# A nanobody against YjdM, one substitution at a time

The starting design is a nanobody that meets Protein YjdM through its CDR3 loop. Structures and outcomes here are all computed, and no experiment supports any statement about binding.

Target sequence: MSLPNCPKCQSEYVYEDGILLVCPECAYEWNPAEVEKEEGLVVIDANGKQLADGDTVTLIKDLKVKGAPKDLKQGTRVKNIRLVEGDHNIDCKIDGFGAMKLKSEFVKKL

Starting nanobody: DVQLVESGGGLVQAGGSLGLSCAASGTLYSDNTMGWYRQAPGKQREMVATSTSGGTTTYADSAKGRFTISRDNAKNTVYLQMNSLKPEDTAVYYCNYEGRPSPDIILTYWGQGTQVTVSS

This is the structural model for those sequences.
Amino acid sequence: MSLPNCPKCQSEYVYEDGILLVCPECAYEWNPAEVEKEEGLVVIDANGKQLADGDTVTLIKDLKVKGAPKDLKQGTRVKNIRLVEGDHNIDCKIDGFGAMKLKSEFVKKL
Amino acid sequence: DVQLVESGGGLVQAGGSLGLSCAASGTLYSDNTMGWYRQAPGKQREMVATSTSGGTTTYADSAKGRFTISRDNAKNTVYLQMNSLKPEDTAVYYCNYEGRPSPDIILTYWGQGTQVTVSS
């Protein structure tokens, strides 16, 4: 048996259940192939600086939001971003506007 | 705001079929994408299928050939027909709505999810 230990509790008794690994001691279940693919997304801000999950950024320009009373203004702080794939590669939540995706070319790292 | 109401989940035997539906209401955008995502225990939420308001569909590899997404624009409703279900399809299925108020911004909304359980 060459299965890894449980990433939560380090149990040696991890077993396979289909494509999942299961820890019988803490009930954690995971797909080891999917864990290996979560790494490596590279996102660059408007100034050429690399971004990471959890960063705080600011908008470098006003962005229009049809159906909202006002635009998102330049300088708005956006905390705790999450990097995602796609053209709109920043997943975030902004008070007054809700959950949204933004382009990294419109933000700068604080 | 956009509200999403999912229905159609439940328990089904392997090899069986289920149809999911999700109705959107509230402040809707003519340029939008609706879709289905799922999350199994211990896994990240993953895309299953999407359908743009312009008629473009996308499927995850795991769904191709078994699942069909469709939409009724008049009802602002998206459907997922799931055939040949397997135990590994067991997950909470979430409806997703992505509205595009402008080219620069995507607003995202999620339903509460509906459980799909496929027994062996």
């Amino acid at each position: 048996m060459s299965l890894p230990n449980c990433p939560k509790c380090q149990s040696e008794y991890v077993y396979e259940d289909g494509i999942l690994l299961v820890c019988p001691e803490c009930a954690y279940e995971w797909n080891p192939a999917e864990v290996e693919k979560e790494e490596g997304l590279v996102v660059i801000d408007a100034n050429g600086k690399q971004l990471a999950d959890g960063d705080t950024v600011t908008l470098i320009k006003d962005l229009k939001v049809k159906g909202a009373p006002k635009d998102l203004k330049q300088g708005t702080r956006v905390k705790n971003i999450r990097l995602v794939e796609g053209d709109h590669n920043i997943d975030c939540k902004i008070d007054g506007f809700g959950a949204m995706k933004l382009k990294s070319e419109f933000v700068k790292k604080l | 705001d956009v509200q999403l109401v999912e229905s159609g989940g439940g328990l089904v035997q392997a090899g069986g079929s289920l149809g999911l539906s999700c109705a959107a209401s509230g402040t809707l955008y003519s340029d939008n994408t609706m879709g289905w995502y799922r999350q199994a225990p211990g896994k990240q939420r993953e895309m299953v299928a999407t359908s743009t308001s312009g008629g473009t569909t996308t499927y995850a590899d795991s769904a191709k050939g078994r699942f069909t997404i469709s939409r009724d624009n008049a009802k602002n409703t998206v459907y997922l027909q799931m055939n040949s279900l397997k135990p590994e399809d067991t997950a909470v299925y979430y409806c997703n709505y992505e509205g595009r108020p402008s080219p620069d911004i995507i607003l995202t909304y999620w339903g509460q999810g509906t459980q799909v359980t496929v027994s062996s």

Numbering runs sequentially along each chain, without an antibody scheme. The binder's I106 and T108 form backbone hydrogen bonds with a target strand, at K101 and A99 respectively. Its I105 and L107 lie against that strand's M100, while its E98 and D104 form salt bridges with target K101 and K61. The rest of the site is mostly target loops, including L63 to K66 and H88.

Each step changes the baseline, meaning the best design so far.

## CDR3 along the target strand and H88

Problem: Binder L107 packs against target M100. What does L107N do?

Solution: Predicted affinity is far lower, and no reliable pose emerges. A short amide is probably a poor replacement for leucine against a nonpolar methionine. The baseline keeps L107.

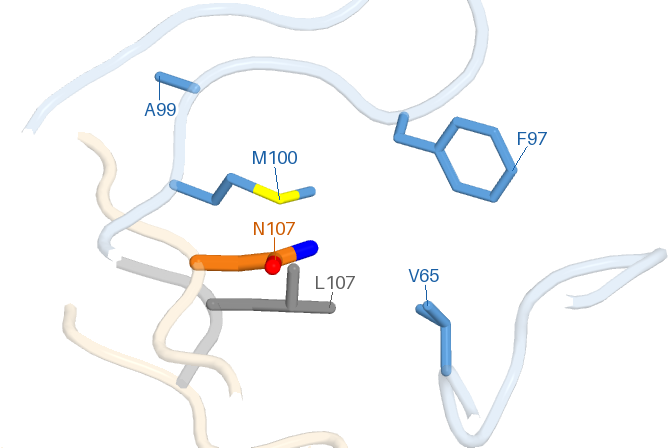
L107N near target V65, F97, A99 and M100, with the old side chain gray, the new one orange and target residues blue. Here and below, any dashes link polar atoms that lie close in one sampled model; the text goes by what most predictions agree on, which may be fewer bonds.

Problem: Binder R100 only grazes target H88. How does R100K fare?

Solution: Predicted affinity is about the same, so arginine stays. The lysine makes no lasting target contact, and this exchange of positive side chains seems to have little at stake.

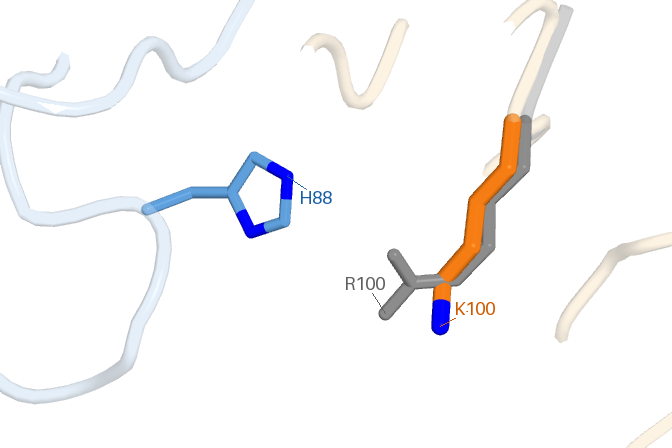
R100K beside target H88.

Problem: Binder I106 rests on target H88 and pairs its backbone with target K101. What follows from I106Q?

Solution: The modelled interaction gets much weaker, with no dependable pose, and I106 remains. Glutamine has the same backbone groups, so the likely loss is isoleucine's compact, nonpolar side chain.

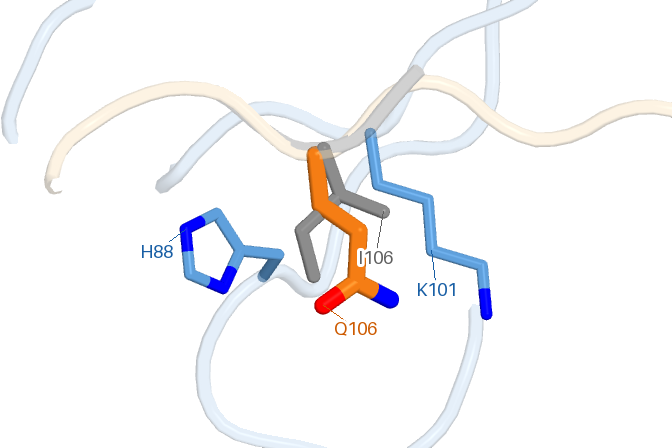
I106Q with target H88 and K101.

Problem: What happens when L107H puts a ring where the binder's leucine meets target M100?

Solution: The variant underperforms badly in silico and is dropped. As with asparagine, the complex cannot be placed with confidence, which suggests that this position needs a nonpolar side chain.

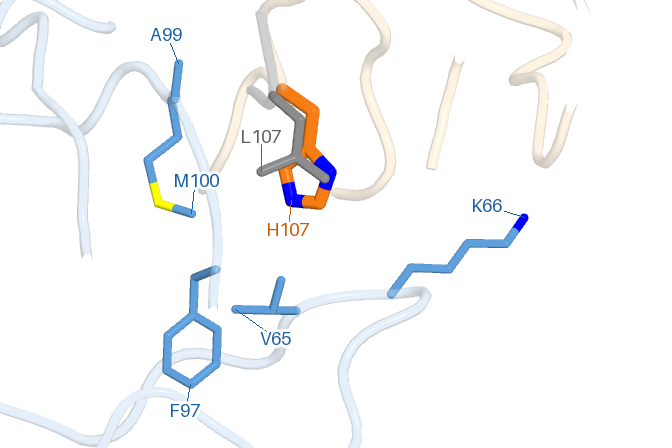
L107H near target V65, K66, F97, A99 and M100.

Problem: Binder T108 bonds to the backbone of target A99 and leans on target K101. What is the effect of T108V?

Solution: Predicted affinity is higher, and V108 enters the baseline. Valine keeps the backbone bond and packs against target A99, M100 and K101. Replacing a hydroxyl with a methyl preserves the branched shape favored in strands and probably suits these nonpolar surfaces better.

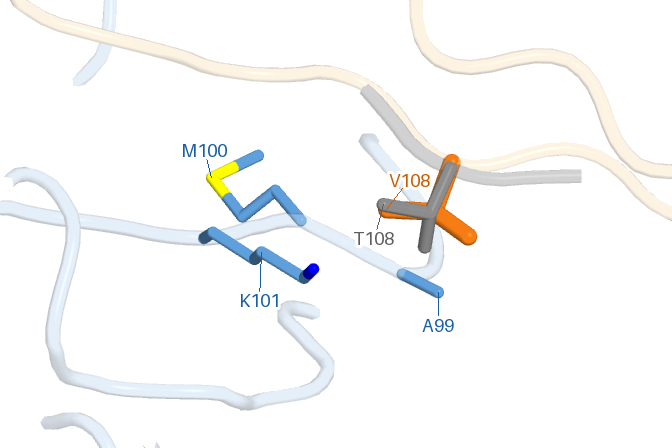
T108V against target A99, M100 and K101.

## CDR2

Problem: Binder T56 has no consistent contact with the target. Does T56I make a difference?

Solution: The modelled interaction is essentially unchanged, and threonine stays. Isoleucine makes no consistent contact either, so the added nonpolar surface apparently has nothing to meet.

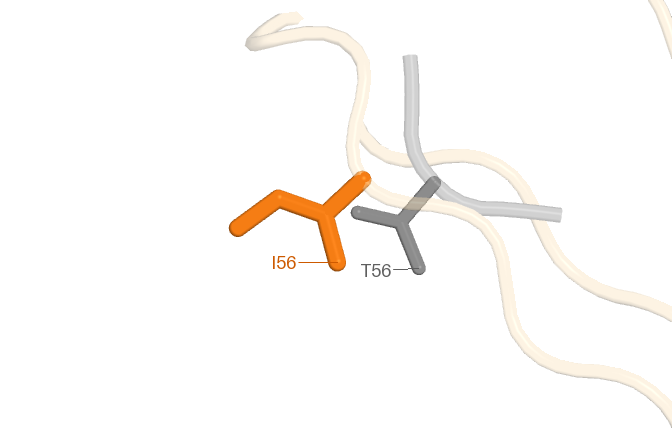
T56I, with no target residue close enough to draw.

## The first half of CDR3

Problem: What does R100Y do to the binder position that brushes target H88?

Solution: It performs on a par with the baseline in silico and is not adopted. The tyrosine finds no stable contact, so in this loop the ring seems to offer no more than arginine.

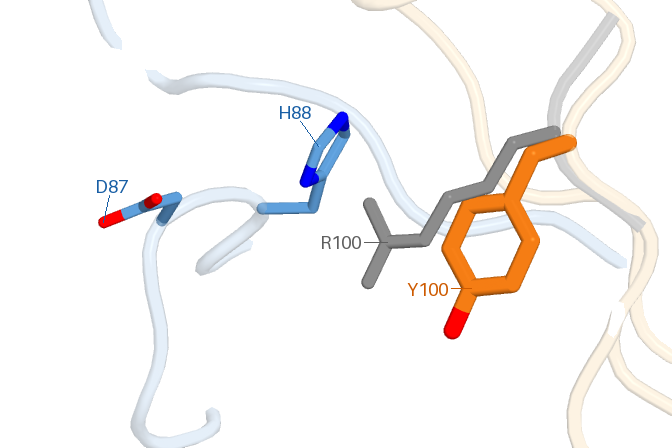
R100Y near target D87 and H88.

Problem: Binder E98 forms a salt bridge with target K101. What comes of shortening it with E98D?

Solution: Predicted affinity is lower, and glutamate is retained. Aspartate still makes the salt bridge, so the contacts do not explain the decline. Its shorter reach may make the pairing less comfortable.

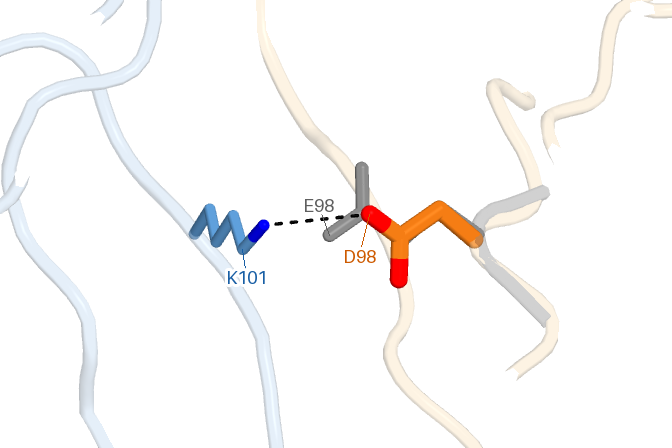
E98D with target K101, the old binder laid onto the new pose.

Problem: Binder P101 lies against target K66. How does P101N compare?

Solution: The modelled interaction gets stronger, and N101 is carried forward. Asparagine packs against target V65 and K66 and hydrogen-bonds to the K66 backbone, while binder E98 gains packing on target K101. Proline cannot donate a hydrogen bond, so the new donor is a plausible cause, perhaps helped by a freer backbone.

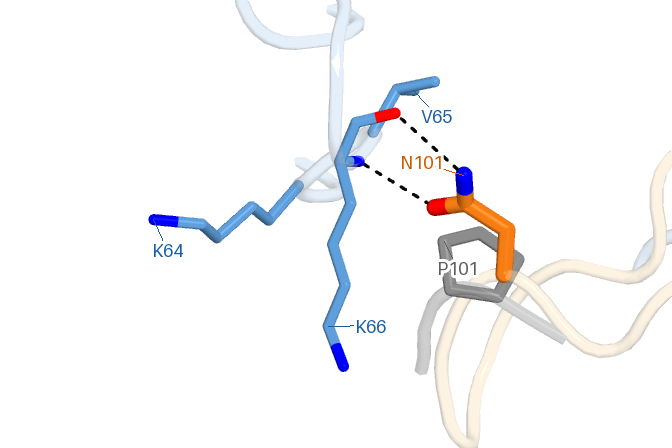
P101N beside target K64, V65 and K66.

Problem: With N101 next door, binder R100 still only skims target H88. What does R100Y do now?

Solution: It outperforms the baseline in silico and is kept. Tyrosine itself hardly reaches H88, but binder P103 gains a hydrogen bond through its backbone to target K103, and binder L107 now meets target V65. The benefit looks indirect, possibly through loop shape. Since the same substitution was neutral beside proline, it appears to depend on N101.

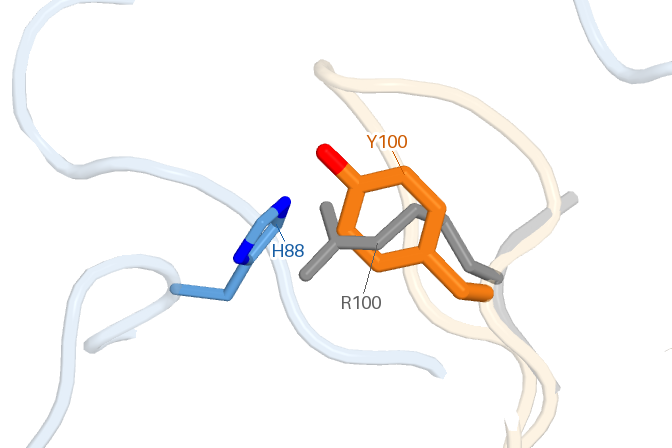
R100Y next to target H88.

## The CDR3 tip and its flanks

Problem: Binder I106 contacts target H88 and the K101 backbone. How does the isomeric substitution I106L fare?

Solution: Predicted affinity is lower, so isoleucine stays. Leucine preserves the backbone pairing and packs on both target residues, and binder Y100 settles against H88. However, binder L107 loses target V65. Isoleucine's branch close to the backbone may hold this stretch in a better shape.

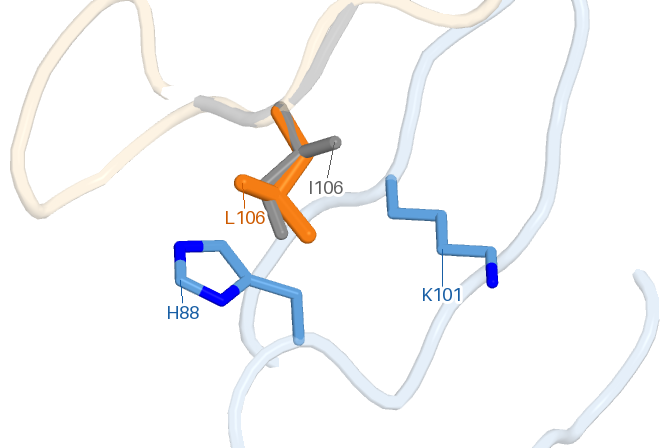
I106L with target H88 and K101.

Problem: Binder I105 nestles among target L63, V65, M100 and L102. What is the result of I105N?

Solution: The modelled interaction gets far weaker, and the substitution is discarded. Asparagine makes only glancing contacts there. Binder N101 loses its packing on target K66, which instead meets T27, L28 and Y29 of the binder's CDR1. A polar amide probably cannot anchor the loop in this hydrophobic patch, allowing the pose to shift.

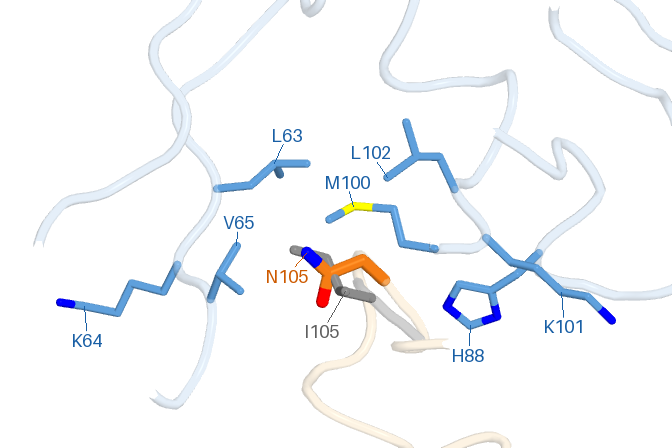
I105N among target L63, K64, V65, H88, M100, K101 and L102.

Problem: Binder S102 now sits lightly against target K64, K66 and H88. What if S102G removes its side chain?

Solution: Predicted affinity holds about level, and serine is kept. Glycine just brushes K66. Binder Y100 gains packing on H88, while binder P103 loses its bond to target K103 and binder I105 loses target V65. These shifts may offset one another, and the serine side chain seems dispensable.

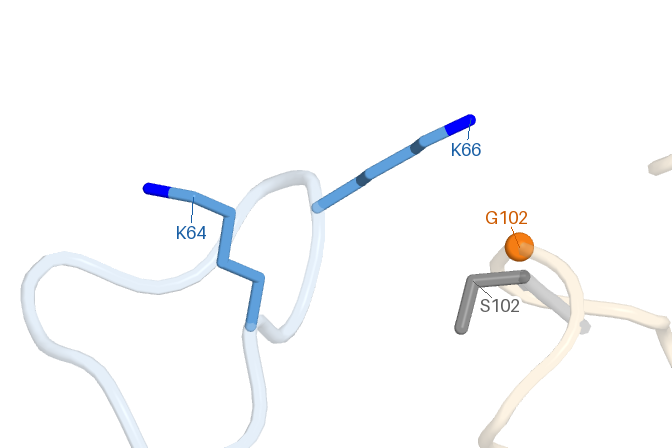
S102G near target K64 and K66.

Problem: I106T gives the binder a hydroxyl where isoleucine packs on target H88. How does it perform?

Solution: It underperforms in silico and is set aside. Threonine keeps the packing and the backbone pairing with target K101, and adds hydrogen bonding to H88, which binder Y100 also leans on. The contacts alone would not suggest a decline. Branching may be insufficient without isoleucine's nonpolar bulk.

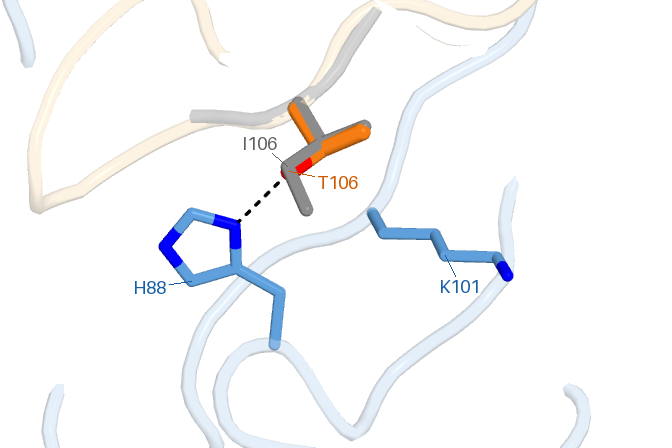
I106T with target H88 and K101.

## The CDR3 stem and its strand pairing

Problem: Binder E98 both packs against target K101 and pairs with its charge. What does E98Y bring?

Solution: Predicted affinity is much lower, and E98 stays. Tyrosine keeps the packing but loses the salt bridge, and binder I105 slips off target L102. Binder N101 gains a bond through its backbone to target K66, and binder I106 gains packing on K101, but these apparently cannot replace the charge pair.

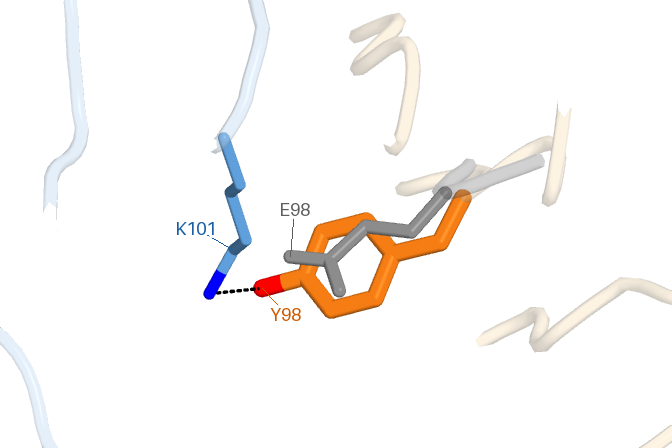
E98Y beside target K101.

Problem: In the current baseline, binder V108 packs on target A99 and M100 and bonds to the A99 backbone. What follows from V108N?

Solution: The modelled interaction gets far weaker, so valine remains. Asparagine retains those contacts, touches target K101 and hydrogen-bonds to target D91, while binder I105 loses target L102. The new bond probably fails to repay the cost of burying an amide and giving up a strand-favoring residue.

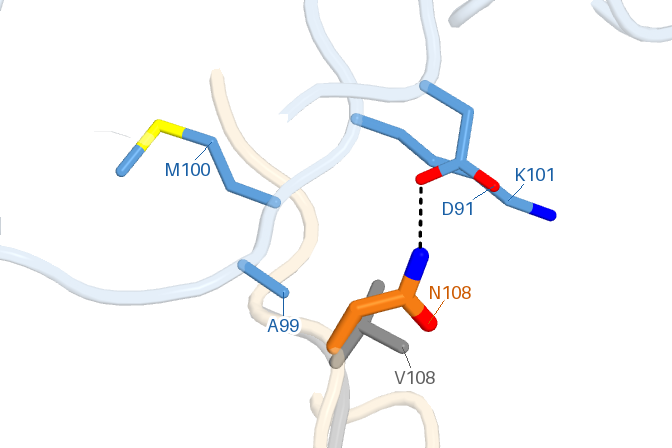
V108N with target D91, A99, M100 and K101.

Problem: What does a large aromatic do where binder I106 meets target H88 and the K101 backbone, as in I106Y?

Solution: The variant underperforms severely in silico, yields no trustworthy pose and is dropped. The ring may be too bulky. Together with glutamine, leucine and threonine, it suggests a position selective for both shape and nonpolar character.

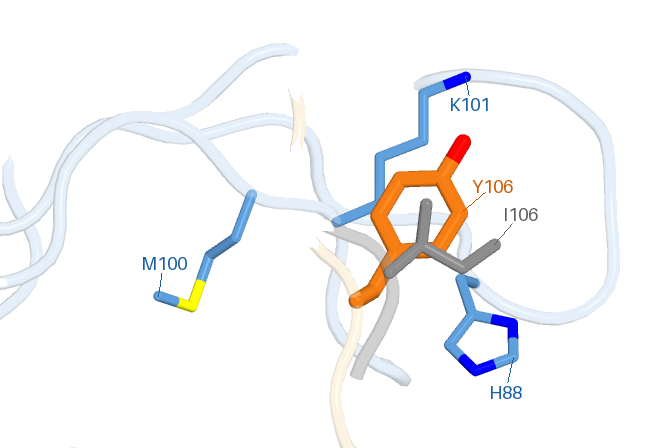
I106Y near target H88, M100 and K101, the variant laid onto the earlier design's pose.

Problem: V108I slightly enlarges the binder side chain lying on target A99 and M100. How does it compare?

Solution: Predicted affinity is about equal, and the baseline keeps valine. Isoleucine maintains the backbone bond and packing, and also reaches target K101. Either branched, nonpolar residue seems to serve.

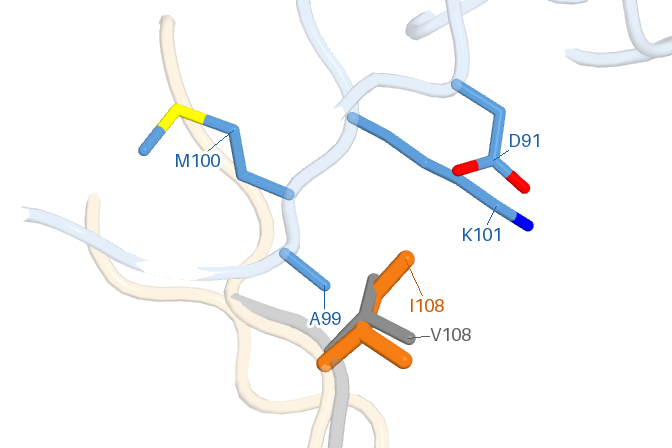
V108I with target D91, A99, M100 and K101.

## The whole interface

The best design carries R100Y/P101N/T108V. It far outperforms the starting nanobody in silico, although confidence in its modelled interface is only moderate.

Final nanobody: DVQLVESGGGLVQAGGSLGLSCAASGTLYSDNTMGWYRQAPGKQREMVATSTSGGTTTYADSAKGRFTISRDNAKNTVYLQMNSLKPEDTAVYYCNYEGYNSPDIILVYWGQGTQVTVSS

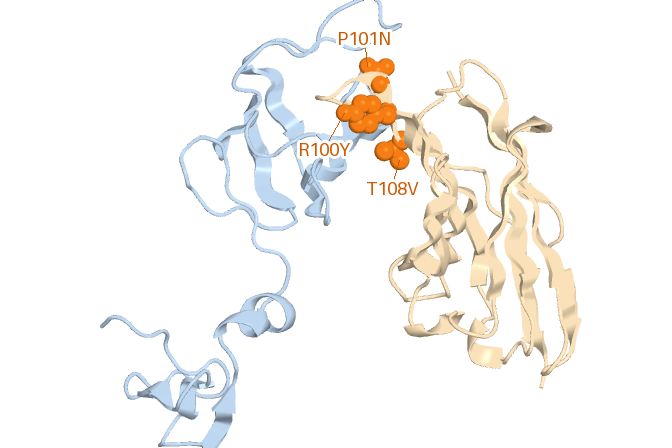
The final complex, with the target pale blue, the binder pale orange and the side chains that differ from the start as orange spheres.

The predictions favor a nonpolar run at binder positions 105 to 108, paired through its backbone with target A99 and K101. They prefer isoleucine at 105 for the patch of target L63, V65, M100 and L102, and isoleucine at 106 against target H88. Leucine suits 107, against target V65 and M100, and valine or isoleucine suits 108.

Around this core, they favor binder glutamate at 98 for the salt bridge to target K101, asparagine at 101 for the target K66 backbone, and tyrosine at 100 once that asparagine is present. Binder P103 and D104 also make contacts but are untested, while the substitutions tried at 56 and 102 matter little.

In these models, the things to avoid are polar replacements in the nonpolar run, even those that add hydrogen bonds, a reshaped or enlarged side chain at binder position 106, and a shortened or missing acid at 98.